# Interface mutations in an antibody Fv against a Pseudomonas sigma factor regulator

The target is a FecR/PupR family sigma factor regulator from an unclassified Pseudomonas, possibly a single domain of it. Its site is largely helical and rich in arginine, with exposed leucines and a few acidic residues.

Target sequence: MNSQPSPPTFERDQQALDWWTRLRSDDVTAHERNTFELWRLDPLNTNVYKKCRDALALARTARSFAQNPHVC

The binder is an antibody Fv with a heavy chain (HC) and a light chain (LC), each numbered sequentially rather than by an antibody scheme.

Starting design: VH: QVHLVQSGSELKKPGASVKVSCKASGYTLTGFFIKWVRQAPGQGLEWMGWINTETGEPAYAQGFTGRFVFSLDTSVDTAFLEISSLKTEDTGIYYCATEELVKDEEEGEWGLDYAVWGRGTLVTVSS VL: QSVLTQPPSASGTPGQSVNISCSGSSSNIGSNDVYWYQQLPGTAPKLLIYRDNRRPSGVPDRFSGSKSDTSASLAISGLRSEDEADYYCATLDSSLRGWLFGGGTKLTVL

Modelled complex:
Amino acid sequence: MNSQPSPPTFERDQQALDWWTRLRSDDVTAHERNTFELWRLDPLNTNVYKKCRDALALARTARSFAQNPHVC
Amino acid sequence: QVHLVQSGSELKKPGASVKVSCKASGYTLTGFFIKWVRQAPGQGLEWMGWINTETGEPAYAQGFTGRFVFSLDTSVDTAFLEISSLKTEDTGIYYCATEELVKDEEEGEWGLDYAVWGRGTLVTVSS
Amino acid sequence: QSVLTQPPSASGTPGQSVNISCSGSSSNIGSNDVYWYQQLPGTAPKLLIYRDNRRPSGVPDRFSGSKSDTSASLAISGLRSEDEADYYCATLDSSLRGWLFGGGTKLTVL
């Protein structure tokens, strides 16, 4: 097996970062937030988003790491 | 600020039906979920399910997939819970609940507070 | 079956602190944000804590929330007689694909 994340894992990581970024915009709508809630009813998505949020919260005190998708 | 106004108490006989209303006031209902929560006398809170106010699609908790129907009339910002073939064990208080978007000051994330509750509708099912 | 387990009762005297526990699993508390509600007799639940440890506006800072692994705790310091109520934890459960409430804790202030 190659060392790269499998396509489903990489897609979840990217989706989590996209949601993390989107949910911090000042024009987020209730529809978008609830679409996110439906997305994270999948346990794999829940886990990935939690890891992403925790990692980016930590990296936020270290500033420059928050822009890197690999942090998720 | 969102307020949820629920219809008044109901006294019913077994086998009848009841329809509880939940009207959003001071806010447009669409774009949020409406949760339904039951509380039997002397018991705790029990999630019954929710309805997506954008699509009208309901989802029901296990145990609530039969006689319980969630619906909407978005023209009057009102959600409904209908219970058919009422049983005495359906006696209880039925709450509707929803949420507002809240920005987290520390993380900057727009999240949901799940803070908005109706006052509840008492449904009594008695012979 | 997924359950959030709370002690059925708790007590304290005015001025003391009390903790109310909420025990769950990886599918609920371990993966999702925890909410706490206060229910005074004859009233609807009122949100005390959202997203594990955040207080809504108007909730005093003597109420605090925390979690570790699959357990959560509501701490109430400086107990007052008006704190006598039922307290519920709540969270999403990924395996049930829905909300889950704890069984509730009746707090008595002696």

All structures and binding effects described here are computed, and none has been measured. Each step mutates the template, meaning the best design so far, and is compared with it.

## The heavy-chain loops and CDR-L3

In step 1, HC E99K+G108P probably lowers affinity for the target, per the model. In the template, HC Glu99 only brushes target Asn34, and HC Gly108 lightly meets target Leu23, Arg24 and Arg60. The variant has no reliable pose. A charge reversal near a basic site or a stiffened CDR-H3 could be responsible.

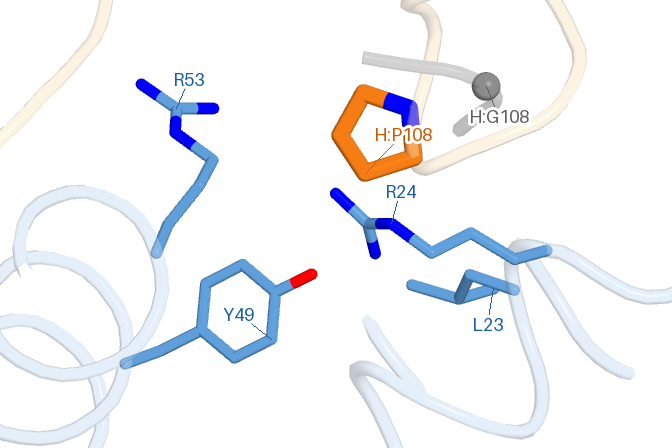
HC G108P is laid onto the template's pose, with the old residue gray, the new one orange, and target Leu23, Arg24, Tyr49 and Arg53 blue. Dashes in these pictures mark polar contacts in a single prediction; the text counts only contacts that most of the models share.

For the HC L101N+E109N variant of step 2, predicted affinity declines sharply. HC Leu101 normally rests against target Thr29, Ala30 and Arg33, while HC Glu109 forms salt bridges with target Arg24 and Arg33 and a hydrogen bond to Tyr49. The variant cannot be placed confidently, plausibly because asparagine offers neither leucine's nonpolar surface nor glutamate's charge and reach.

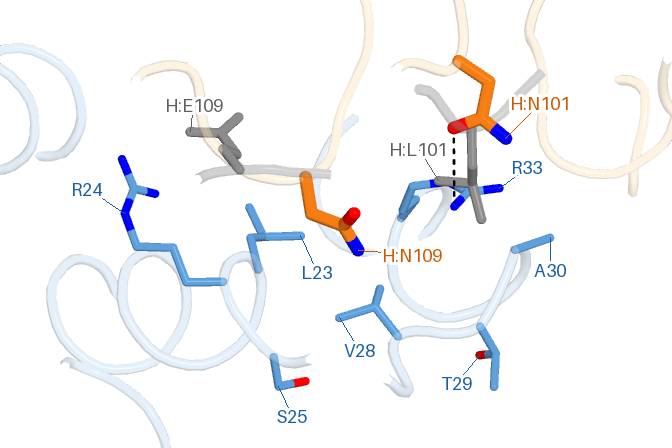
HC L101N+E109N is shown with target Leu23, Arg24, Thr29, Ala30 and Arg33.

For HC F32L + LC R97Y, step 3, the model expects binding to hold, and the template is retained. HC Leu32 only grazes target Ala30, where phenylalanine packs, and LC Tyr97 lies against target Leu41 as arginine does. LC Asp33 switches its salt bridge from target Arg53 to Arg40, and some packing on target Leu41 and Pro43 is lost. Neither original side chain appears essential.

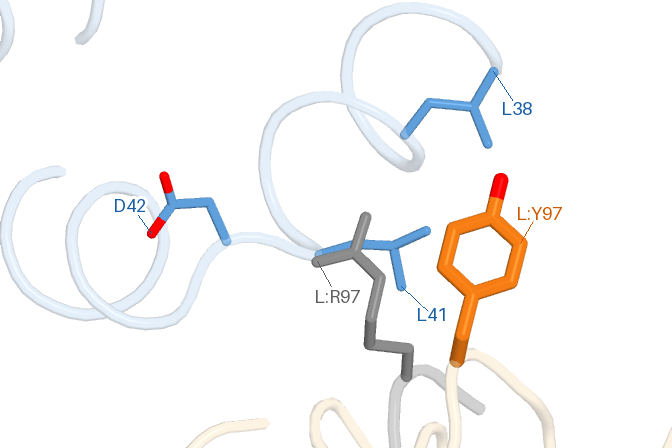
LC R97Y is shown with target Leu38, Leu41 and Asp42.

Step 4, HC G108S+L112R, is predicted to weaken binding greatly relative to the template. HC Leu112 packs against target Arg33 and Glu37, so an arginine here may be repelled by Arg33, while serine at HC 108 may restrict the loop. With no dependable pose, both explanations remain tentative.

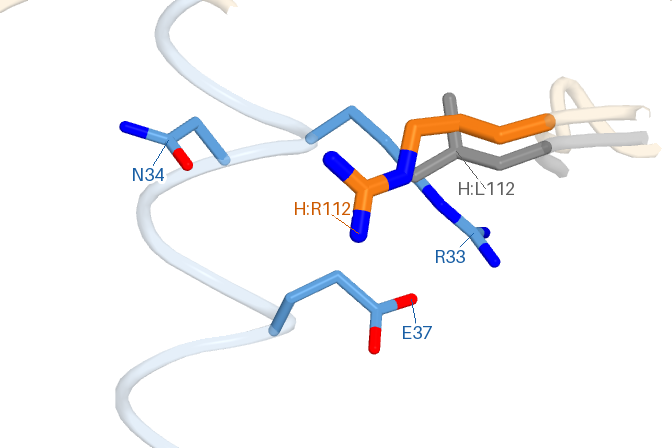
HC L112R is shown with target Arg33, Asn34 and Glu37.

Next to the template, the HC G108D variant of step 5 is predicted to bind worse. Where glycine makes only glancing contact, aspartate packs against target Arg24 and forms a salt bridge with it, but HC Glu109 loses its own bridge to that arginine. This single mutation suggests that the added acid displaces a better-placed one, or that the loop needs glycine's backbone freedom.

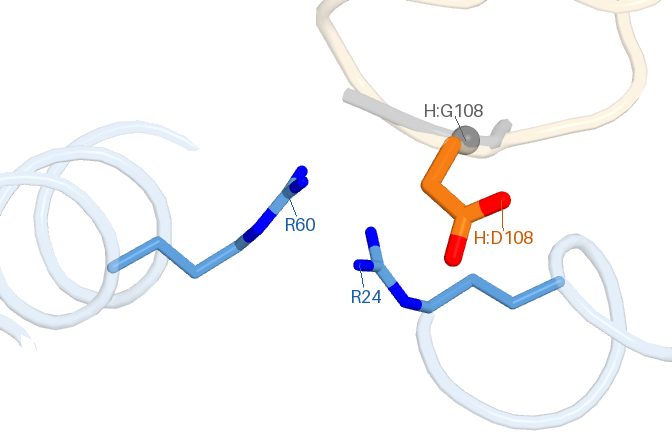
HC G108D is shown with target Arg24 and Arg60.

Step 6 introduces HC G31N+E109M, and the computed verdict is a severely impaired binder. HC Gly31 bonds to target Asn34 through its backbone, which asparagine could in principle also do. Methionine, however, cannot reproduce the salt bridges of HC Glu109 with target Arg24 and Arg33. That loss is the likelier cause, although no trustworthy pose emerges.

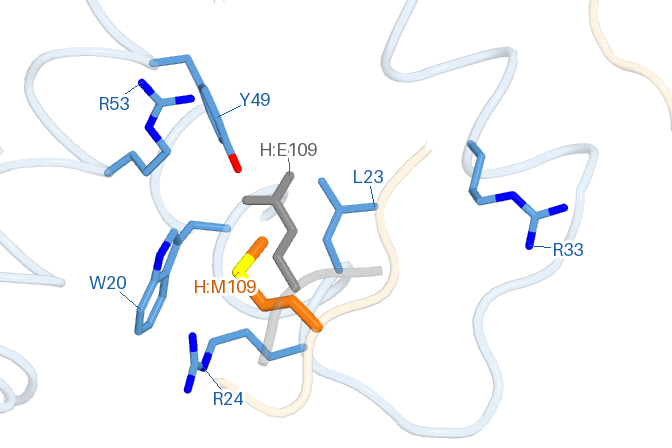
HC E109M is shown with target Leu23, Arg24, Arg33 and Tyr49.

Per the model, HC F33A+W110I in step 7 probably lowers affinity by a wide margin. HC Phe33 covers target Asn34 and Leu38. HC Trp110 lies on target Val28, hydrogen-bonds to the Ser25 backbone, and uses its own backbone to bond with Leu23 and Arg33. The variant has no settled pose, and the loss of either aromatic side chain could explain it.

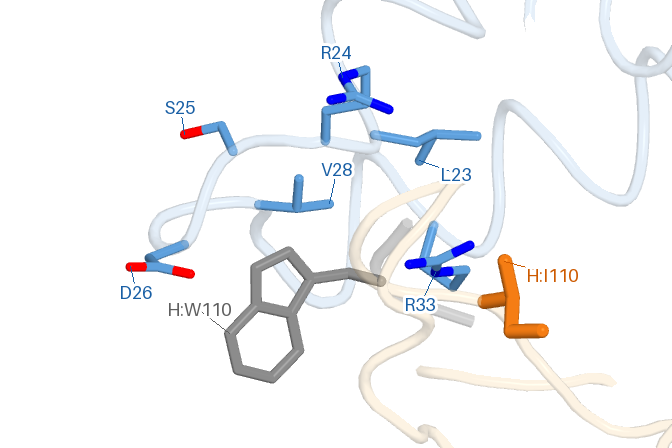
HC W110I is shown with target Leu23, Ser25, Val28 and Arg33.

## CDR-L1, CDR-L2 and the surroundings of target Arg33

For the LC G30L+S31T variant of step 8, predicted affinity improves, and it becomes the template. LC Leu30 only skims target Lys50, as glycine does. LC Thr31 exchanges serine's hydrogen bond to target Asn47 for packing against Thr46 and Lys50. Threonine's methyl group may suit the nonpolar parts of those side chains, though neither mutation is tested alone.

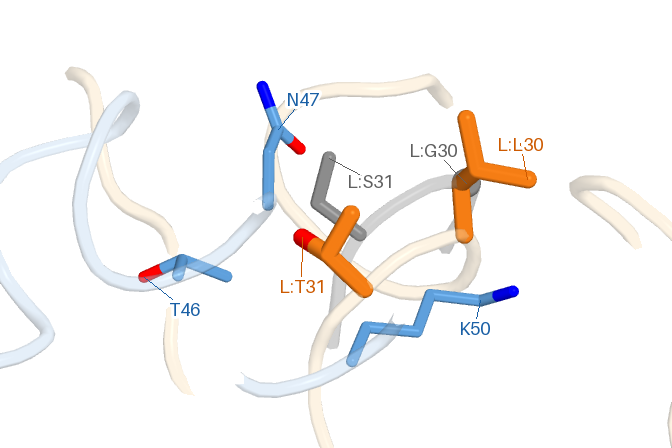
LC G30L+S31T is shown with target Thr46, Asn47 and Lys50.

For HC G111V, step 9, the model expects binding to rise, and the mutation is carried forward. Glycine scarcely reaches target Arg33, whereas valine packs against it, probably filling spare room beside the arginine. Elsewhere, HC Glu107 gains a salt bridge with target Arg53, and LC Asn32 a hydrogen bond to target Arg40. These gains apparently outweigh HC Leu101 leaving target Ala30 and LC Arg54 approaching the like-charged target Arg53.

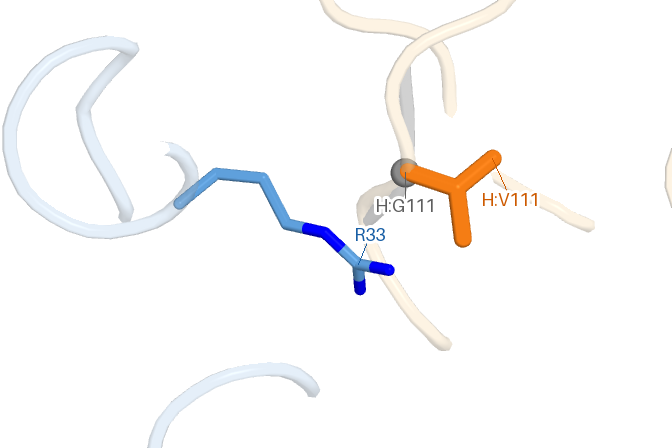
HC G111V is shown with target Arg33.

Step 10, HC G108T + LC R51H, is predicted to weaken binding greatly relative to the template. LC Arg51 sits near the positive charges of target Arg33 and Arg53, whereas histidine packs against Arg53 and hydrogen-bonds to it. HC Thr108 gains a hydrogen bond to target Arg60. These favorable-looking contacts do not explain the result. The pose shifts, however, rearranging the packing of HC Phe32 and Phe33, which may mean a poorer overall fit.

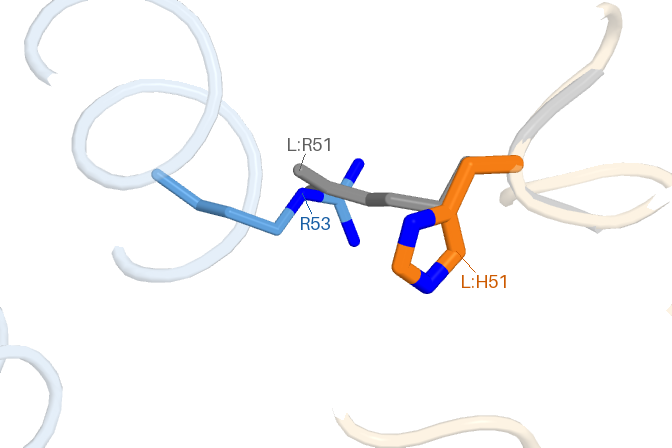
LC R51H is shown with target Arg53, the old binder laid onto the new pose.

Next to the template, the HC E54S+W110K variant of step 11 is predicted to bind far worse. HC Glu54 packs against and hydrogen-bonds to target His31, and HC Trp110 by now also bonds to target Asp26. No reliable pose is found. Serine may be too short to reach the histidine, while lysine replaces a broad ring with a positive charge near target Arg33.

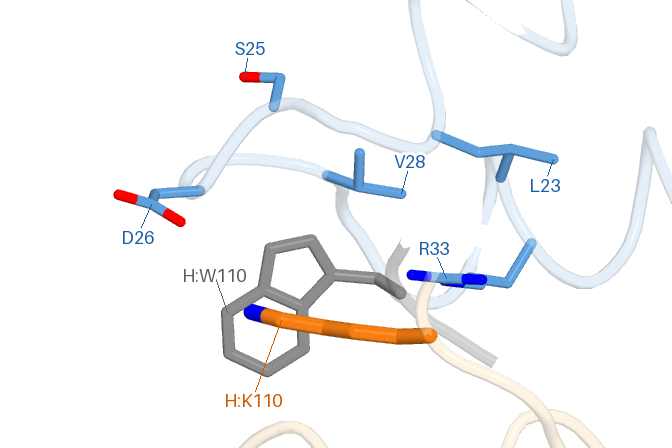
HC W110K is shown with target Leu23, Ser25, Asp26, Val28 and Arg33.

Step 12 introduces HC G108N+L112I, and the modelled verdict is a much poorer binder. HC Ile112 keeps leucine's packing on target Arg33 and adds Glu37, while HC Asn108 hardly contacts target Arg24. However, HC Glu107 loses its salt bridge to that Arg24, and HC Leu101 leaves target Val28 and Thr29. Either the loss of glycine or isoleucine's branching near the backbone may distort CDR-H3.

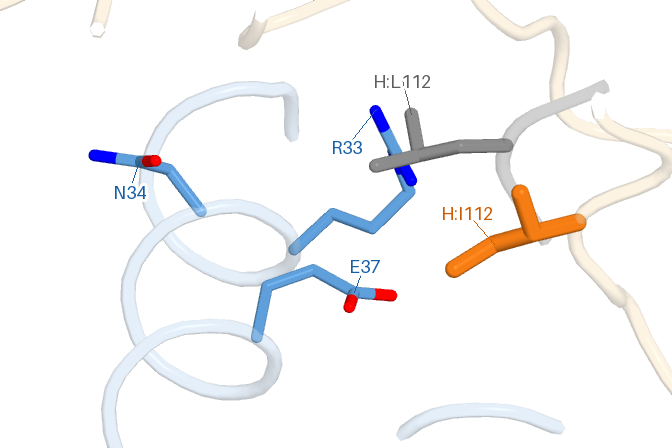
HC L112I is shown with target Arg33, Asn34 and Glu37.

Per the model, HC G31S+L112E in step 13 probably reduces affinity steeply. The template has HC Gly31 bonded to target Asn34 and HC Leu112 against target Arg33, but the variant cannot be positioned with confidence. Glutamate might pair with that arginine, yet it would also lie near target Glu37. Together with step 4, this hints that the mixed-charge patch disfavors either charge at HC 112.

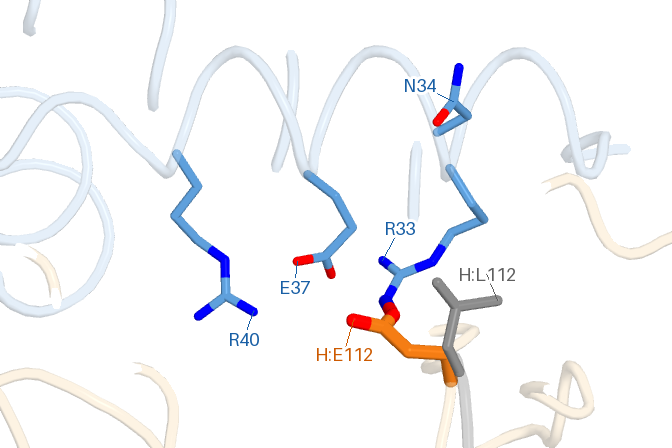
HC L112E is shown with target Arg33, Asn34, Glu37 and Arg40.

## CDR-L3, CDR-H1 and the flanks of CDR-H3

For the HC L112Q + LC S94T variant of step 14, predicted affinity improves, and both mutations enter the template. HC Gln112 preserves the packing on target Arg33 and adds a hydrogen bond to it without introducing charge. LC Thr94 extends serine's contact with target Pro43 to Thr46. HC Phe32 also gains packing on target Arg33, and LC Leu92 on target Leu41. The benefit may come from either mutation or both.

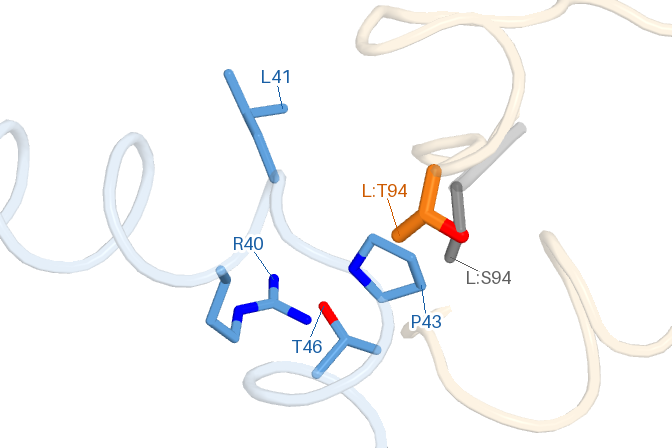
LC S94T is shown with target Arg40, Leu41, Pro43 and Thr46.

Step 15, HC G31W + LC G98Q, is predicted to leave binding much weaker than the template's. HC Trp31 keeps the backbone bond to target Asn34, and LC Gln98 gives up glycine's faint contact with target Leu41. HC Glu107 loses its bridge to target Arg53, HC Trp110 its bond to target Asp26, and HC Phe32 its packing on target Arg33. The added bulk may therefore unsettle other parts of the interface.

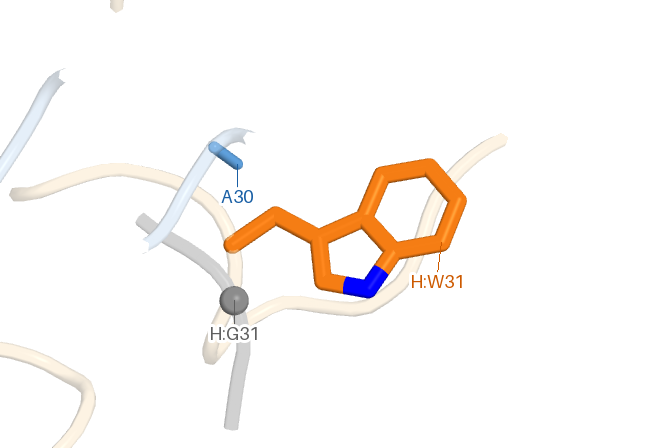
HC G31W is shown with target Ala30.

Next to the template, the HC F32R+E107Q variant of step 16 is expected to bind far worse. HC Arg32 loses phenylalanine's packing on target Ala30 and Arg33. HC Gln107 retains the backbone bond to target Arg24 but, being neutral, forfeits the salt bridges with Arg24 and Arg53. Since leucine is tolerated at HC 32 in step 3, the shift toward positive charge at both positions is a plausible cause.

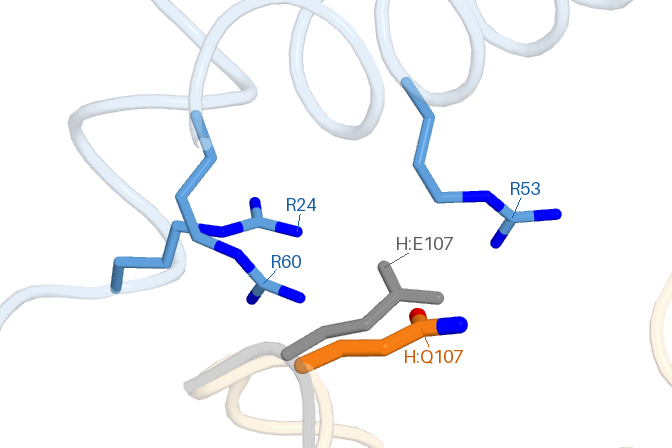
HC E107Q is shown with target Arg24, Arg53 and Arg60.

Step 17 introduces HC G31T + LC T94V, and the computed verdict is a roughly equivalent binder, so the template stands. HC Thr31 keeps the backbone bond to target Asn34, while HC Gln112 moves its hydrogen bond from target Arg33 to Asn34. LC Val94 meets target Pro43 and Thr46 just as threonine does, suggesting that shape matters more there than the hydroxyl.

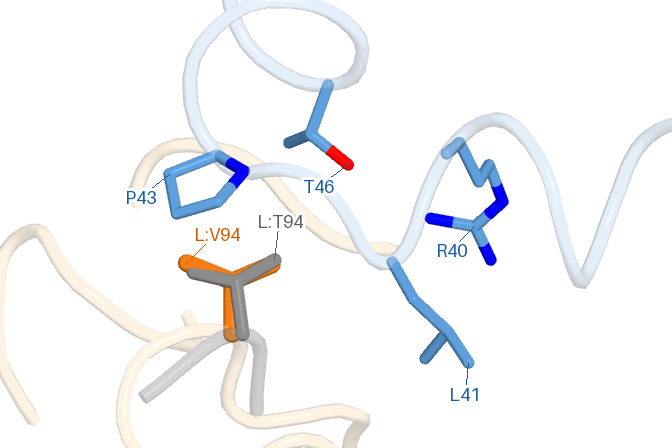
LC T94V is shown with target Arg40, Leu41, Pro43 and Thr46.

## The whole interface

The best design is the template from step 14, carrying HC G111V+L112Q and LC G30L+S31T+S94T. It is predicted to bind far better than the starting design, and its interface is modelled with confidence.

Final design: VH: QVHLVQSGSELKKPGASVKVSCKASGYTLTGFFIKWVRQAPGQGLEWMGWINTETGEPAYAQGFTGRFVFSLDTSVDTAFLEISSLKTEDTGIYYCATEELVKDEEEGEWVQDYAVWGRGTLVTVSS VL: QSVLTQPPSASGTPGQSVNISCSGSSSNILTNDVYWYQQLPGTAPKLLIYRDNRRPSGVPDRFSGSKSDTSASLAISGLRSEDEADYYCATLDTSLRGWLFGGGTKLTVL

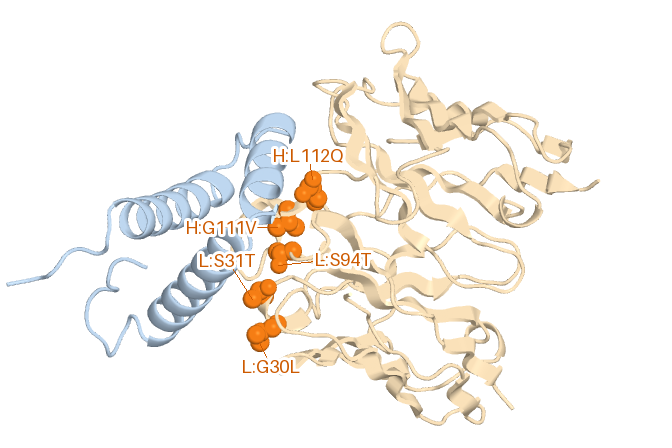
The final complex is shown with the target pale blue, the binder pale orange and the side chains that differ from the start as orange spheres.

The predictions favor an acidic CDR-H3 facing the target's arginines, with HC Glu107 and Glu109 pairing with target Arg24, Arg33 and Arg53. They also favor keeping HC Trp110 against the target stretch from Leu23 to Val28, HC Phe33 on target Leu38, and HC Leu101 on target Arg33, although all these residues are changed only in paired mutations. Around target Arg33, the preferred side chains are uncharged: valine at HC 111, the one gain traced to a single mutation, and probably glutamine at HC 112. Small branched residues appear to suit the target's Pro43, Thr46 and Lys50 surface, with threonine at LC 31, introduced alongside LC Leu30, and threonine or valine at LC 94.

The predictions disfavor removing those acids or aromatic rings, adding positive charge to the heavy-chain loops, and placing either charge at HC 112. They also favor leaving HC Gly108 alone, since every variant that replaces it is predicted to bind worse, even when the new side chain gains a salt bridge or hydrogen bond. New contacts appear most useful when the existing CDR-H3 salt bridges stay in place.